# A helical minibinder against an IS200-like transposase domain

The starting design is a 73-residue minibinder that rests three helices against a Transposase IS200-like domain-containing protein from Eubacteriales. All the structures and changes in binding described here come from computation, not measurement.

The target sequence: MDPPQRKQNRLLGYNYNRPGYYFITVCIKKHVEMLGRVVRECRGAHCAPANVQLSDIGHVVENAILQIPKHHGDVRVDKYVIMPNHIHLILVLGWENGRTMCAPTRRSSIPGILHGMKEAVTKTIGFPIWQKSYHDHIIRGEADYRRIWEYIETNPAKWREDCYYEEGK

The starting design: MLTKDEAAELFESTFGEVLATVTDKEKLRDIKEVFVEPARYIEKNRGGDPRAFALLLRAFYSALAEIERRLAQ

Modelled complex:
């Protein structure tokens, strides 16, 4: 029963020879709904899937997300959603080379990637909008990935049940 | 990358929509905090084009004035 080895083993769930998969959530200060609104077009009893109609600031955020791989050549954005007051991302780090990575000179880190994204938005619109922190979850295995993918895909449809939804906003 | 004039229009259009739907005073105070920090930041960092910053700052103070008016009611 060895806490250091146990702790080290938990940390080693990550395989250095495989890409790291991360589920990321970043929120707007005070959960202000400035990125867009959820819309659902209905014709009689038939409704289209819910989606988020982005505000102008929401479009700036989308562009910043899409630029992540351009600024970080070893990073891929597998899926994202921009909700009215937060975003979700699936980020994949180290995806480009399946060989043994050259000495683990960190080229991209989650904090660095998110700092760059947040800074790009702030520089573009002229004022900061983001909470300083973020939530990350290491995606473990295919079942976890599929569950998270589906969560992101259905997030607009389930907005009113979402933990970031505030009545009367 | 947007100009400062375009950023001011973005701010005004976005927060016009936000403020139109909010009635709760606690939420108005929360939104004020988000606006106040950007306004102070812009004022302290007046490098670059003063005219562009003046437009964005005016948009922030206009929004703050409206929030303060509603909080006083």
């Amino acid at each position: 029963m060895d806490p250091p080895q146990r702790k080290q083993n938990r940390l080693l769930g990550y395989n250095y020879n495989r890409p790291g998969y991360y589920f990321i959530t970043v929120c707007i200060k005070k959960h202000v709904e400035m990125l867009g609104r959820v819309v659902r077009e209905c014709r009689g009893a038939h409704c289209a899937p819910a989606n988020v109609q982005l505000s102008d600031i929401g479009h700036v955020v989308e562009n910043a997300i899409l630029q992540i791989p351009k600024h970080h050549g070893d990073v891929r954005v597998d899926k994202y959603v921009i909700m009215p007051n937060h975003i979700h991302l699936i980020l994949v780090l180290g995806w480009e080379n399946g060989r043994t990575m050259c000495a683990p000179t960190r080229r991209s880190s989650i904090p660095g990637i998110l700092h760059g994204m947040k800074e790009a938005v702030t520089k573009t619109i002229g004022f900061p909008i983001w909470q300083k922190s973020y939530h990350d979850h290491i995606i473990r295995g295919e079942a976890d990935y599929r569950r998270i993918w589906e969560y992101i895909e259905t997030n607009p449809a389930k907005w009113r049940e979402d933990c970031y939804y505030e009545e009367g906003k | 990358m947007l100009t400062k004039d375009e950023a001011a229009e973005l701010f005004e259009s976005t927060f016009g929509e936000v403020l139109a739907t909010v009635t709760d005073k606690e939420k108005l105070r929360d939104i004020k905090e988000v606006f106040v920090e950007p306004a102070r930041y812009i004022e302290k960092n007046r490098g670059g084009d003063p005219r562009a910053f003046a437009l964005l700052l005016r948009a922030f103070y206009s929004a703050l004035a409206e929030i303060e008016r509603r909080l006083a009611q």

The binder's first helix lies along target M34, D56, I57 and I125. Its second follows the target loop containing K29, K30 and V32, with salt bridges from binder E33 to target K30 and from binder K27 to target E166. All three helices contribute side chains around target F127. Each design below edits the running best, initially this starting design, and is compared with it.

## Helix 1 and the N-terminal loop

In the first helix, binder F11 rests against target F127, and binder T14 against target M34 and I57. What is your call on F11D with T14I: keep, cut, or indifferent? Cut; predicted binding worsens, and the binder has no reliable placement. A carboxylate is probably a poor partner for the F127 ring, but either edit could be responsible.

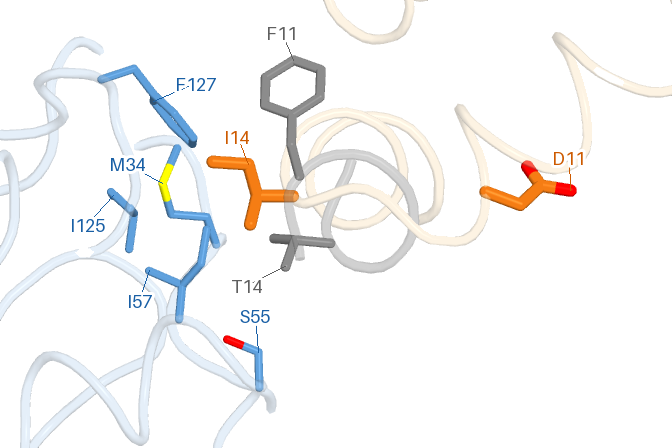
Binder F11D and T14I, laid onto the earlier pose near target M34, I57 and F127, with old side chains gray, new ones orange and target residues blue. Dashes in these pictures mark polar contacts in a single prediction; the description keeps to bonds found in a majority of the models.

Binder L2, in the N-terminal loop, touches target T124. Weaker or stronger: the binder with L2A? Much stronger, by prediction, and it becomes the running best. A2 makes no lasting contact. Further along, binder L10 trades target I57 for V60, while binder T14 gains target S55 and a hydrogen bond to the backbone of I57. Trimming the leucine may let the first helix settle into a better position.

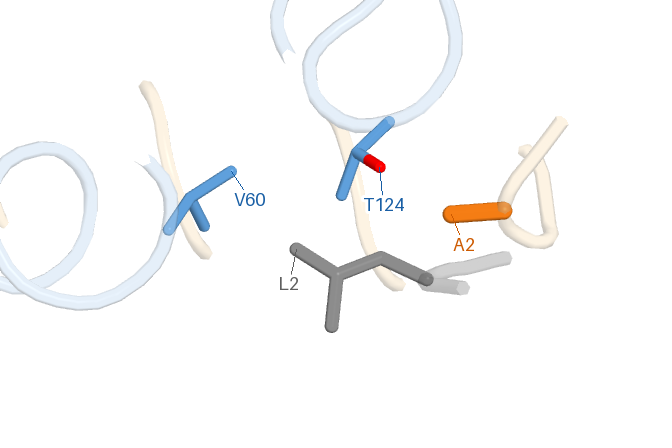
Binder L2A beside target V60 and T124.

## The helices facing target K30, M34 and I57

In the second helix, binder D30 and V34 both lie against target K30. Is the variant with D30Y and V34I a stronger binder? No, it is predicted to be far weaker, and it finds no dependable pose. Both edits add bulk, and one removes a negative charge beside a lysine, so crowding and poorer electrostatics are both plausible.

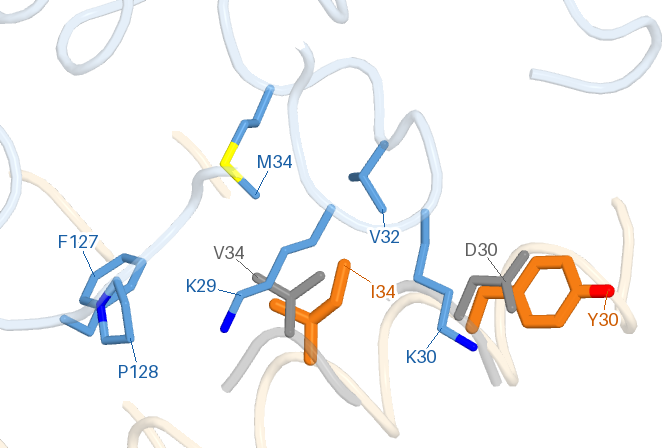
Binder D30Y and V34I with target K29, K30 and V32.

Binder F15 now contacts target M34, and binder E33 forms its salt bridge with target K30. Compared with the running best, does the version with F15H and E33K have improved binding? No, computed binding declines sharply, and the placement becomes uncertain. E33K puts a positive charge where an acid pairs with a lysine, which makes it a natural suspect, although the histidine may also contribute.

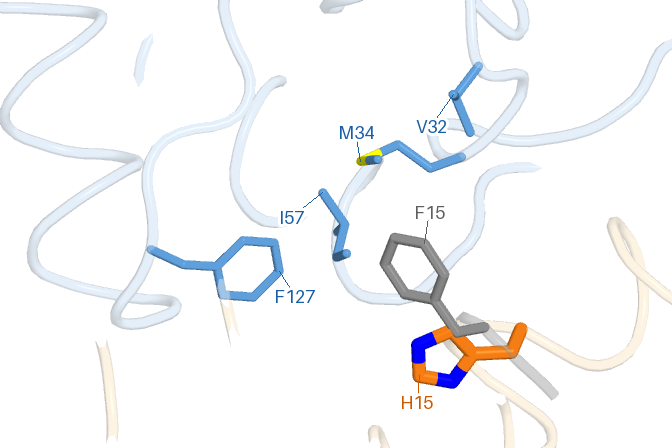
Binder F15H among target V32, M34, I57 and F127.

Binder T14 touches target M34, S55 and I57 and hydrogen-bonds to the I57 backbone. Would you expect T14V to help this binder engage the target? No, it should hinder engagement severely. V14 still reaches M34 and I57, but the hydrogen bond and the S55 contact disappear, as do the contacts of binder L10 with target V60 and binder F15 with target M34. Valine has nearly the shape of threonine, with a methyl in place of the hydroxyl, so that hydroxyl probably helps locate the helix.

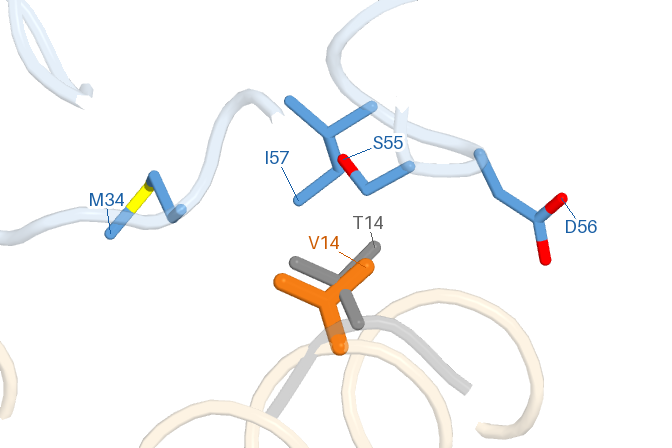
Binder T14V with target M34, S55, D56 and I57.

On either side of that threonine, binder L10 lies against target D56 and V60, and binder V18 against target M34. Keep, cut, or indifferent for L10A with V18T? Cut; modelled binding is far worse. A10 only grazes target D56 and I57, and T18 only grazes target E33 and M34. Shortening one side chain and making the other polar probably leaves the helix too little nonpolar contact, though their shares cannot be separated.

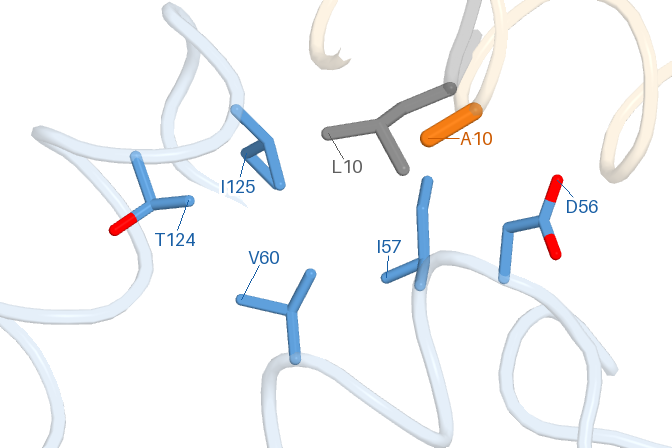
Binder L10A near target D56, I57 and V60.

Binder F15 leans on target M34, while binder E17 just brushes target S55. Do F15Q and E17D make the binder weaker or stronger? Much weaker in the prediction, with no settled pose. Glutamine brings a polar amide toward a methionine, and aspartate favors helices less than glutamate does. Either could matter, and the contacts do not say which.

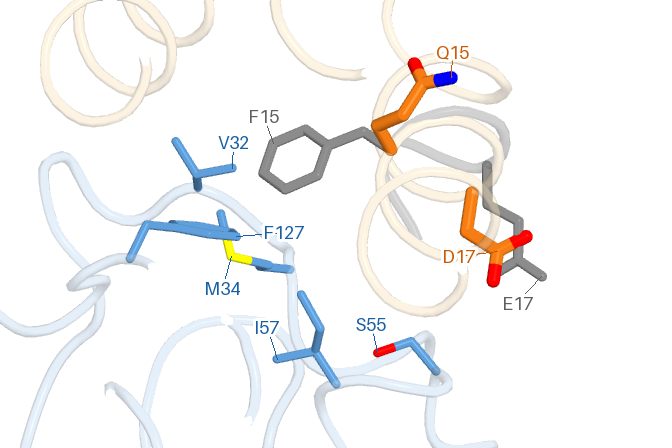
Binder F15Q and E17D with target M34, S55, I57 and F127.

Consider again binder T14, with its hydrogen bond to target I57, and binder D30, beside target K30. Is the variant with T14S and D30L a stronger binder? No, it is computed to be far weaker and cannot be placed with confidence. Serine retains a hydroxyl but lacks threonine's methyl, while leucine removes the acid. With both changed, we cannot tell whether serine alone would serve.

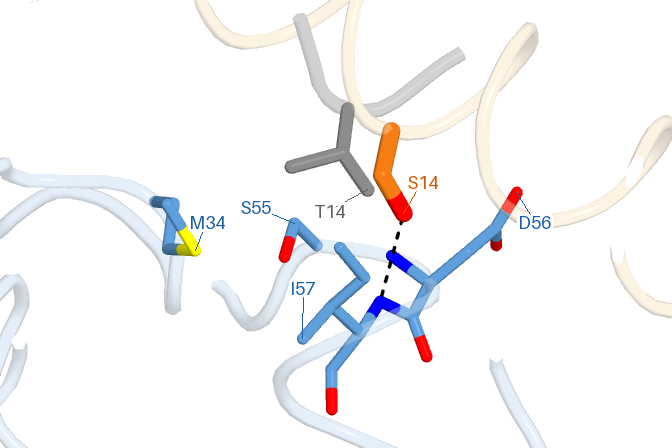
Binder T14S beside target M34, S55, D56 and I57.

## The N-terminal end and the contact with target K30

Binder A2 has no regular partner on the target. Does A2W improve binding over the running best? No, predicted binding falls steeply. W2 reaches target V60 and T124, but binder L10 loses V60, and binder T14 loses both target S55 and its hydrogen bond to I57. These are the very contacts gained with L2A, suggesting that a bulky residue here makes its own contacts at the helix's expense.

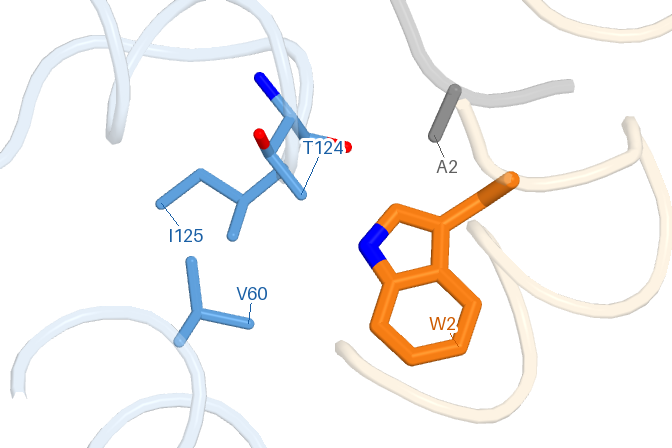
Binder A2W with target V60, T124 and I125.

Binder D30, against target K30, has so far changed only alongside other edits. Would you expect D30F alone to help engagement? No, it should hinder it greatly, and no convincing pose emerges. This one edit is enough to upset the modelled complex. A large neutral ring seems a poor substitute for a short acid next to lysine.

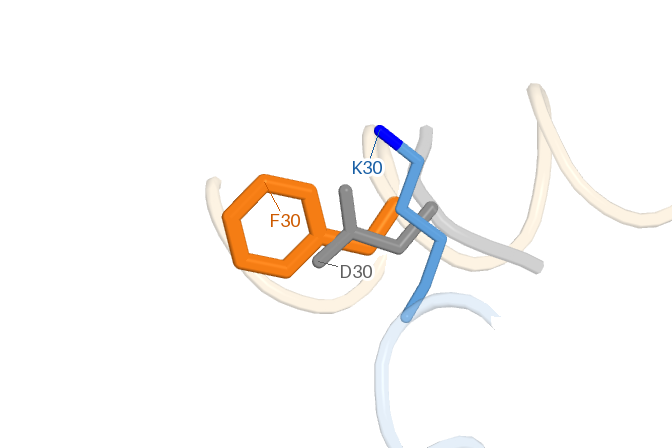
Binder D30F beside target K30.

Stay with binder D30 and its neighbor, target K30. What is your call on D30P? Cut; computed binding worsens, though less than with phenylalanine. P30 still touches K30. Its compact ring may fit more easily, but it has no charge and lacks the backbone NH that a helix normally uses for hydrogen bonding.

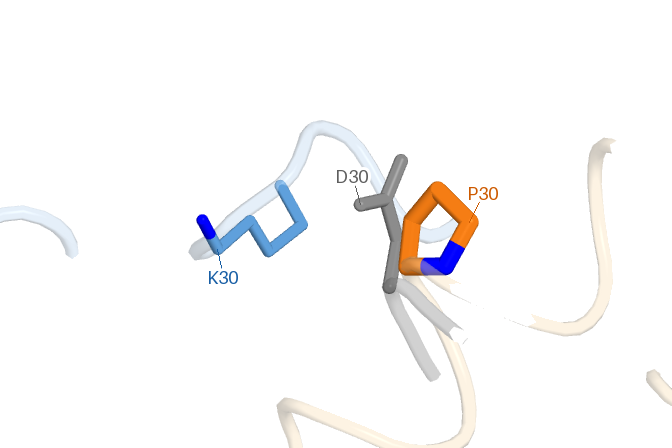
Binder D30P beside target K30.

Back in the first helix, binder L10 spans target D56 and V60. Weaker or stronger with L10V? Weaker, according to the prediction. V10 touches D56 and I57 instead, while binder T14 loses target S55 and binder F15 loses target M34. Valine is still hydrophobic, so its shorter reach or its branching near the backbone is the likelier problem.

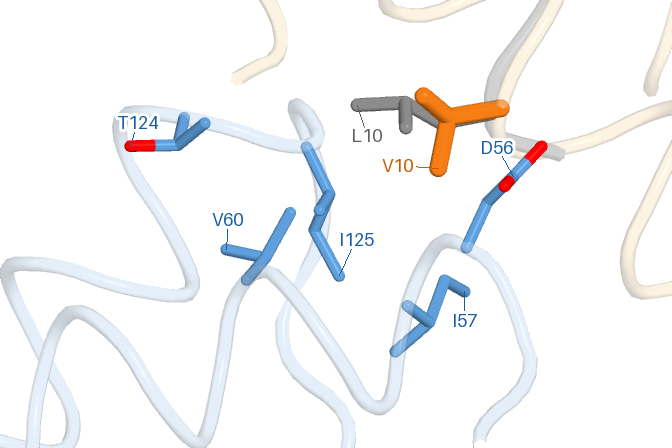
Binder L10V among target D56, I57 and V60.

## Around target M34 and the rim of the site

Binder F15, on target M34, has previously been edited only in pairs. Is the F15S variant a stronger binder? Yes, it is predicted to be stronger, and it becomes the running best. S15 has no persistent target contact. Binder V34 gains target V32, while binder V18 loses target M34. Removing the ring may let the helices sit differently against this loop. The earlier histidine and glutamine designs therefore do not show that position 15 needs phenylalanine.

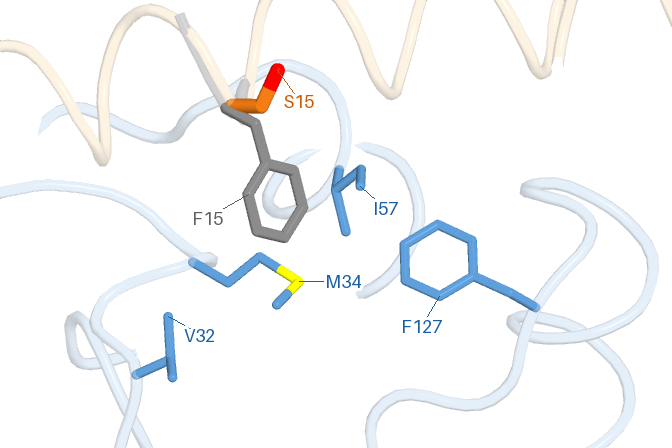
Binder F15S near target V32, M34, I57 and F127.

In the second helix, binder E37 forms a salt bridge with target K29. Does E37I improve on the running best? No, modelled binding declines. I37 makes no consistent contact with the target. The likely cost is the lost ion pair, with no hydrophobic contact to replace it.

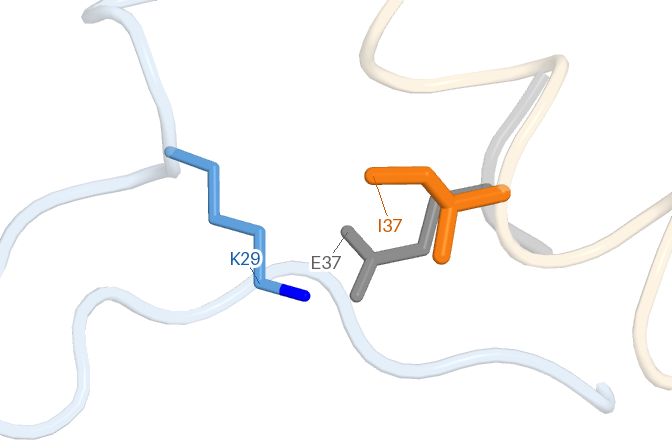
Binder E37I beside target K29.

Binder L10 still meets target D56 and V60, and binder S15 has no steady partner. Would you expect L10R with S15F to help? No, the pair should hinder engagement. R10 keeps both contacts, the restored F15 finds no stable one, and binder V18 regains target M34. Binder D30 also no longer sits close to the like-charged target E166. Reversing the favorable F15S edit may explain the decline, but the arginine's own effect is unresolved.

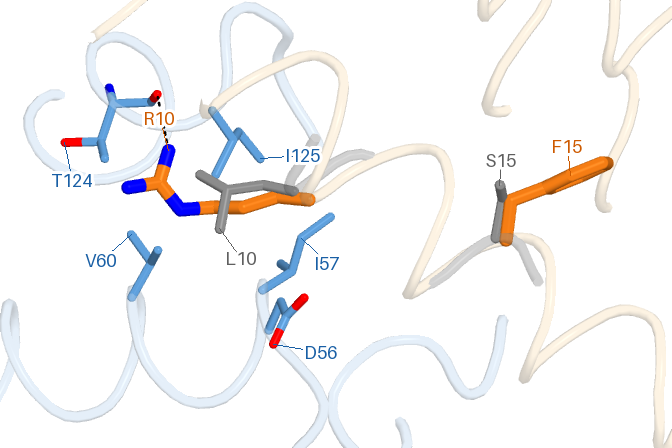
Binder L10R and S15F, with target D56, I57, V60, T124 and I125.

At the end of the first helix, binder T21 makes only glancing contact with target K169. Keep, cut, or indifferent for T21Q? Cut; predicted binding worsens. Q21 reaches target R37, binder V18 gains target V32, and binder D30 again moves clear of target E166. These changes look helpful, so the contacts do not explain the result.

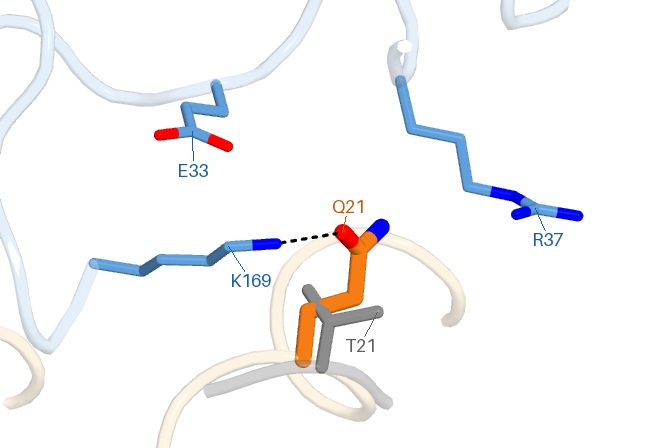
Binder T21Q with target E33, R37 and K169.

Binder A2 remains without a steady contact, now in a design carrying S15. Is the binder weaker or stronger with A2W in this setting? Weaker, by computation. This time W2 lies against target K123, T124 and G126. Binder D24 loses target G168, and binder D30 is no longer near target E166. The tryptophan touches a different patch, but once more bulk at the terminus seems to disturb the fit elsewhere.

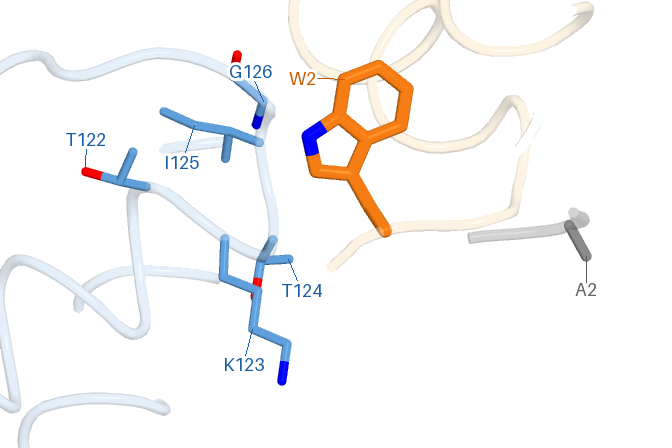
Binder A2W, with the old binder laid onto the new pose, near target K123, T124 and G126.

Binder L10 lies on target D56 and V60, and binder P38, within the second helix, touches target F127. Is the variant with L10R and P38A a stronger binder? Yes, it is predicted to be far stronger, and both edits are kept. R10 and A38 retain the contacts of the residues they replace. Binder Y41 gains target T122 and F127, and binder V18 gains target V32. Binder D30 parts from target E166, though that also happens in designs that fare worse.

Arginine offers a long hydrocarbon stem and a positive charge near an acid, while replacing proline may regularize the helix and bring Y41 to the target. Both explanations are inferences, and neither edit is tested alone.

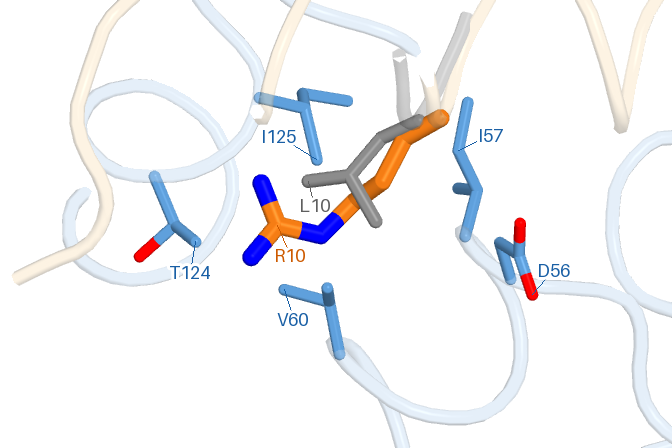
Binder L10R with target D56, I57, V60, T124 and I125.

## The whole interface

The best design overall carries L2A, L10R, F15S and P38A. It is predicted to bind far better than the starting design, with a confidently modelled interface.

Its sequence: MATKDEAAERFESTSGEVLATVTDKEKLRDIKEVFVEAARYIEKNRGGDPRAFALLLRAFYSALAEIERRLAQ

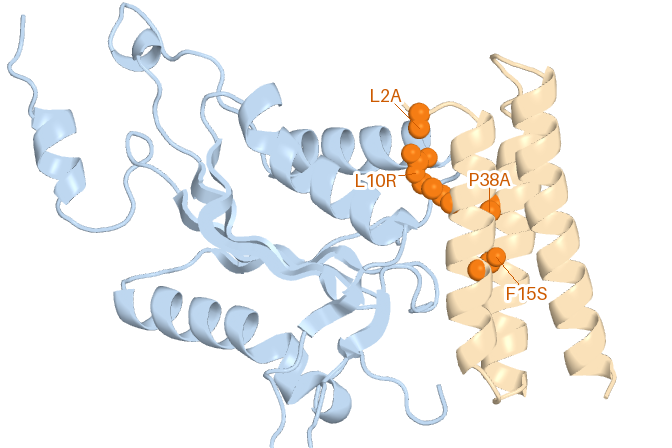
The final complex, with the target pale blue, the binder pale orange and the side chains that differ from the start as orange spheres.

The predictions favor a hydrophobic cluster around target F127, supplied by binder F11, A38, Y41, I42 and F60, with binder V18, I31 and V34 covering target V32. Most of these positions are not tested individually. Along the first helix, they favor threonine at binder position 14, hydrogen-bonded to the target I57 backbone, and a side chain at position 10 long enough to span target D56 and V60. Arginine does well there when paired with alanine at 38.

Facing target K29 and K30, the predictions favor acids at binder positions 30, 33 and 37, with the clearest evidence at 30 and 37. Binder K27 supplies the opposite charge to target E166.

The edits to avoid, by these predictions, are those that remove the hydroxyl at binder position 14, shorten position 10, neutralize the acids near the target's lysines or put glutamine at 21. At positions 2 and 15, small residues are favored over bulky ones, even though they make no steady contact with the target themselves.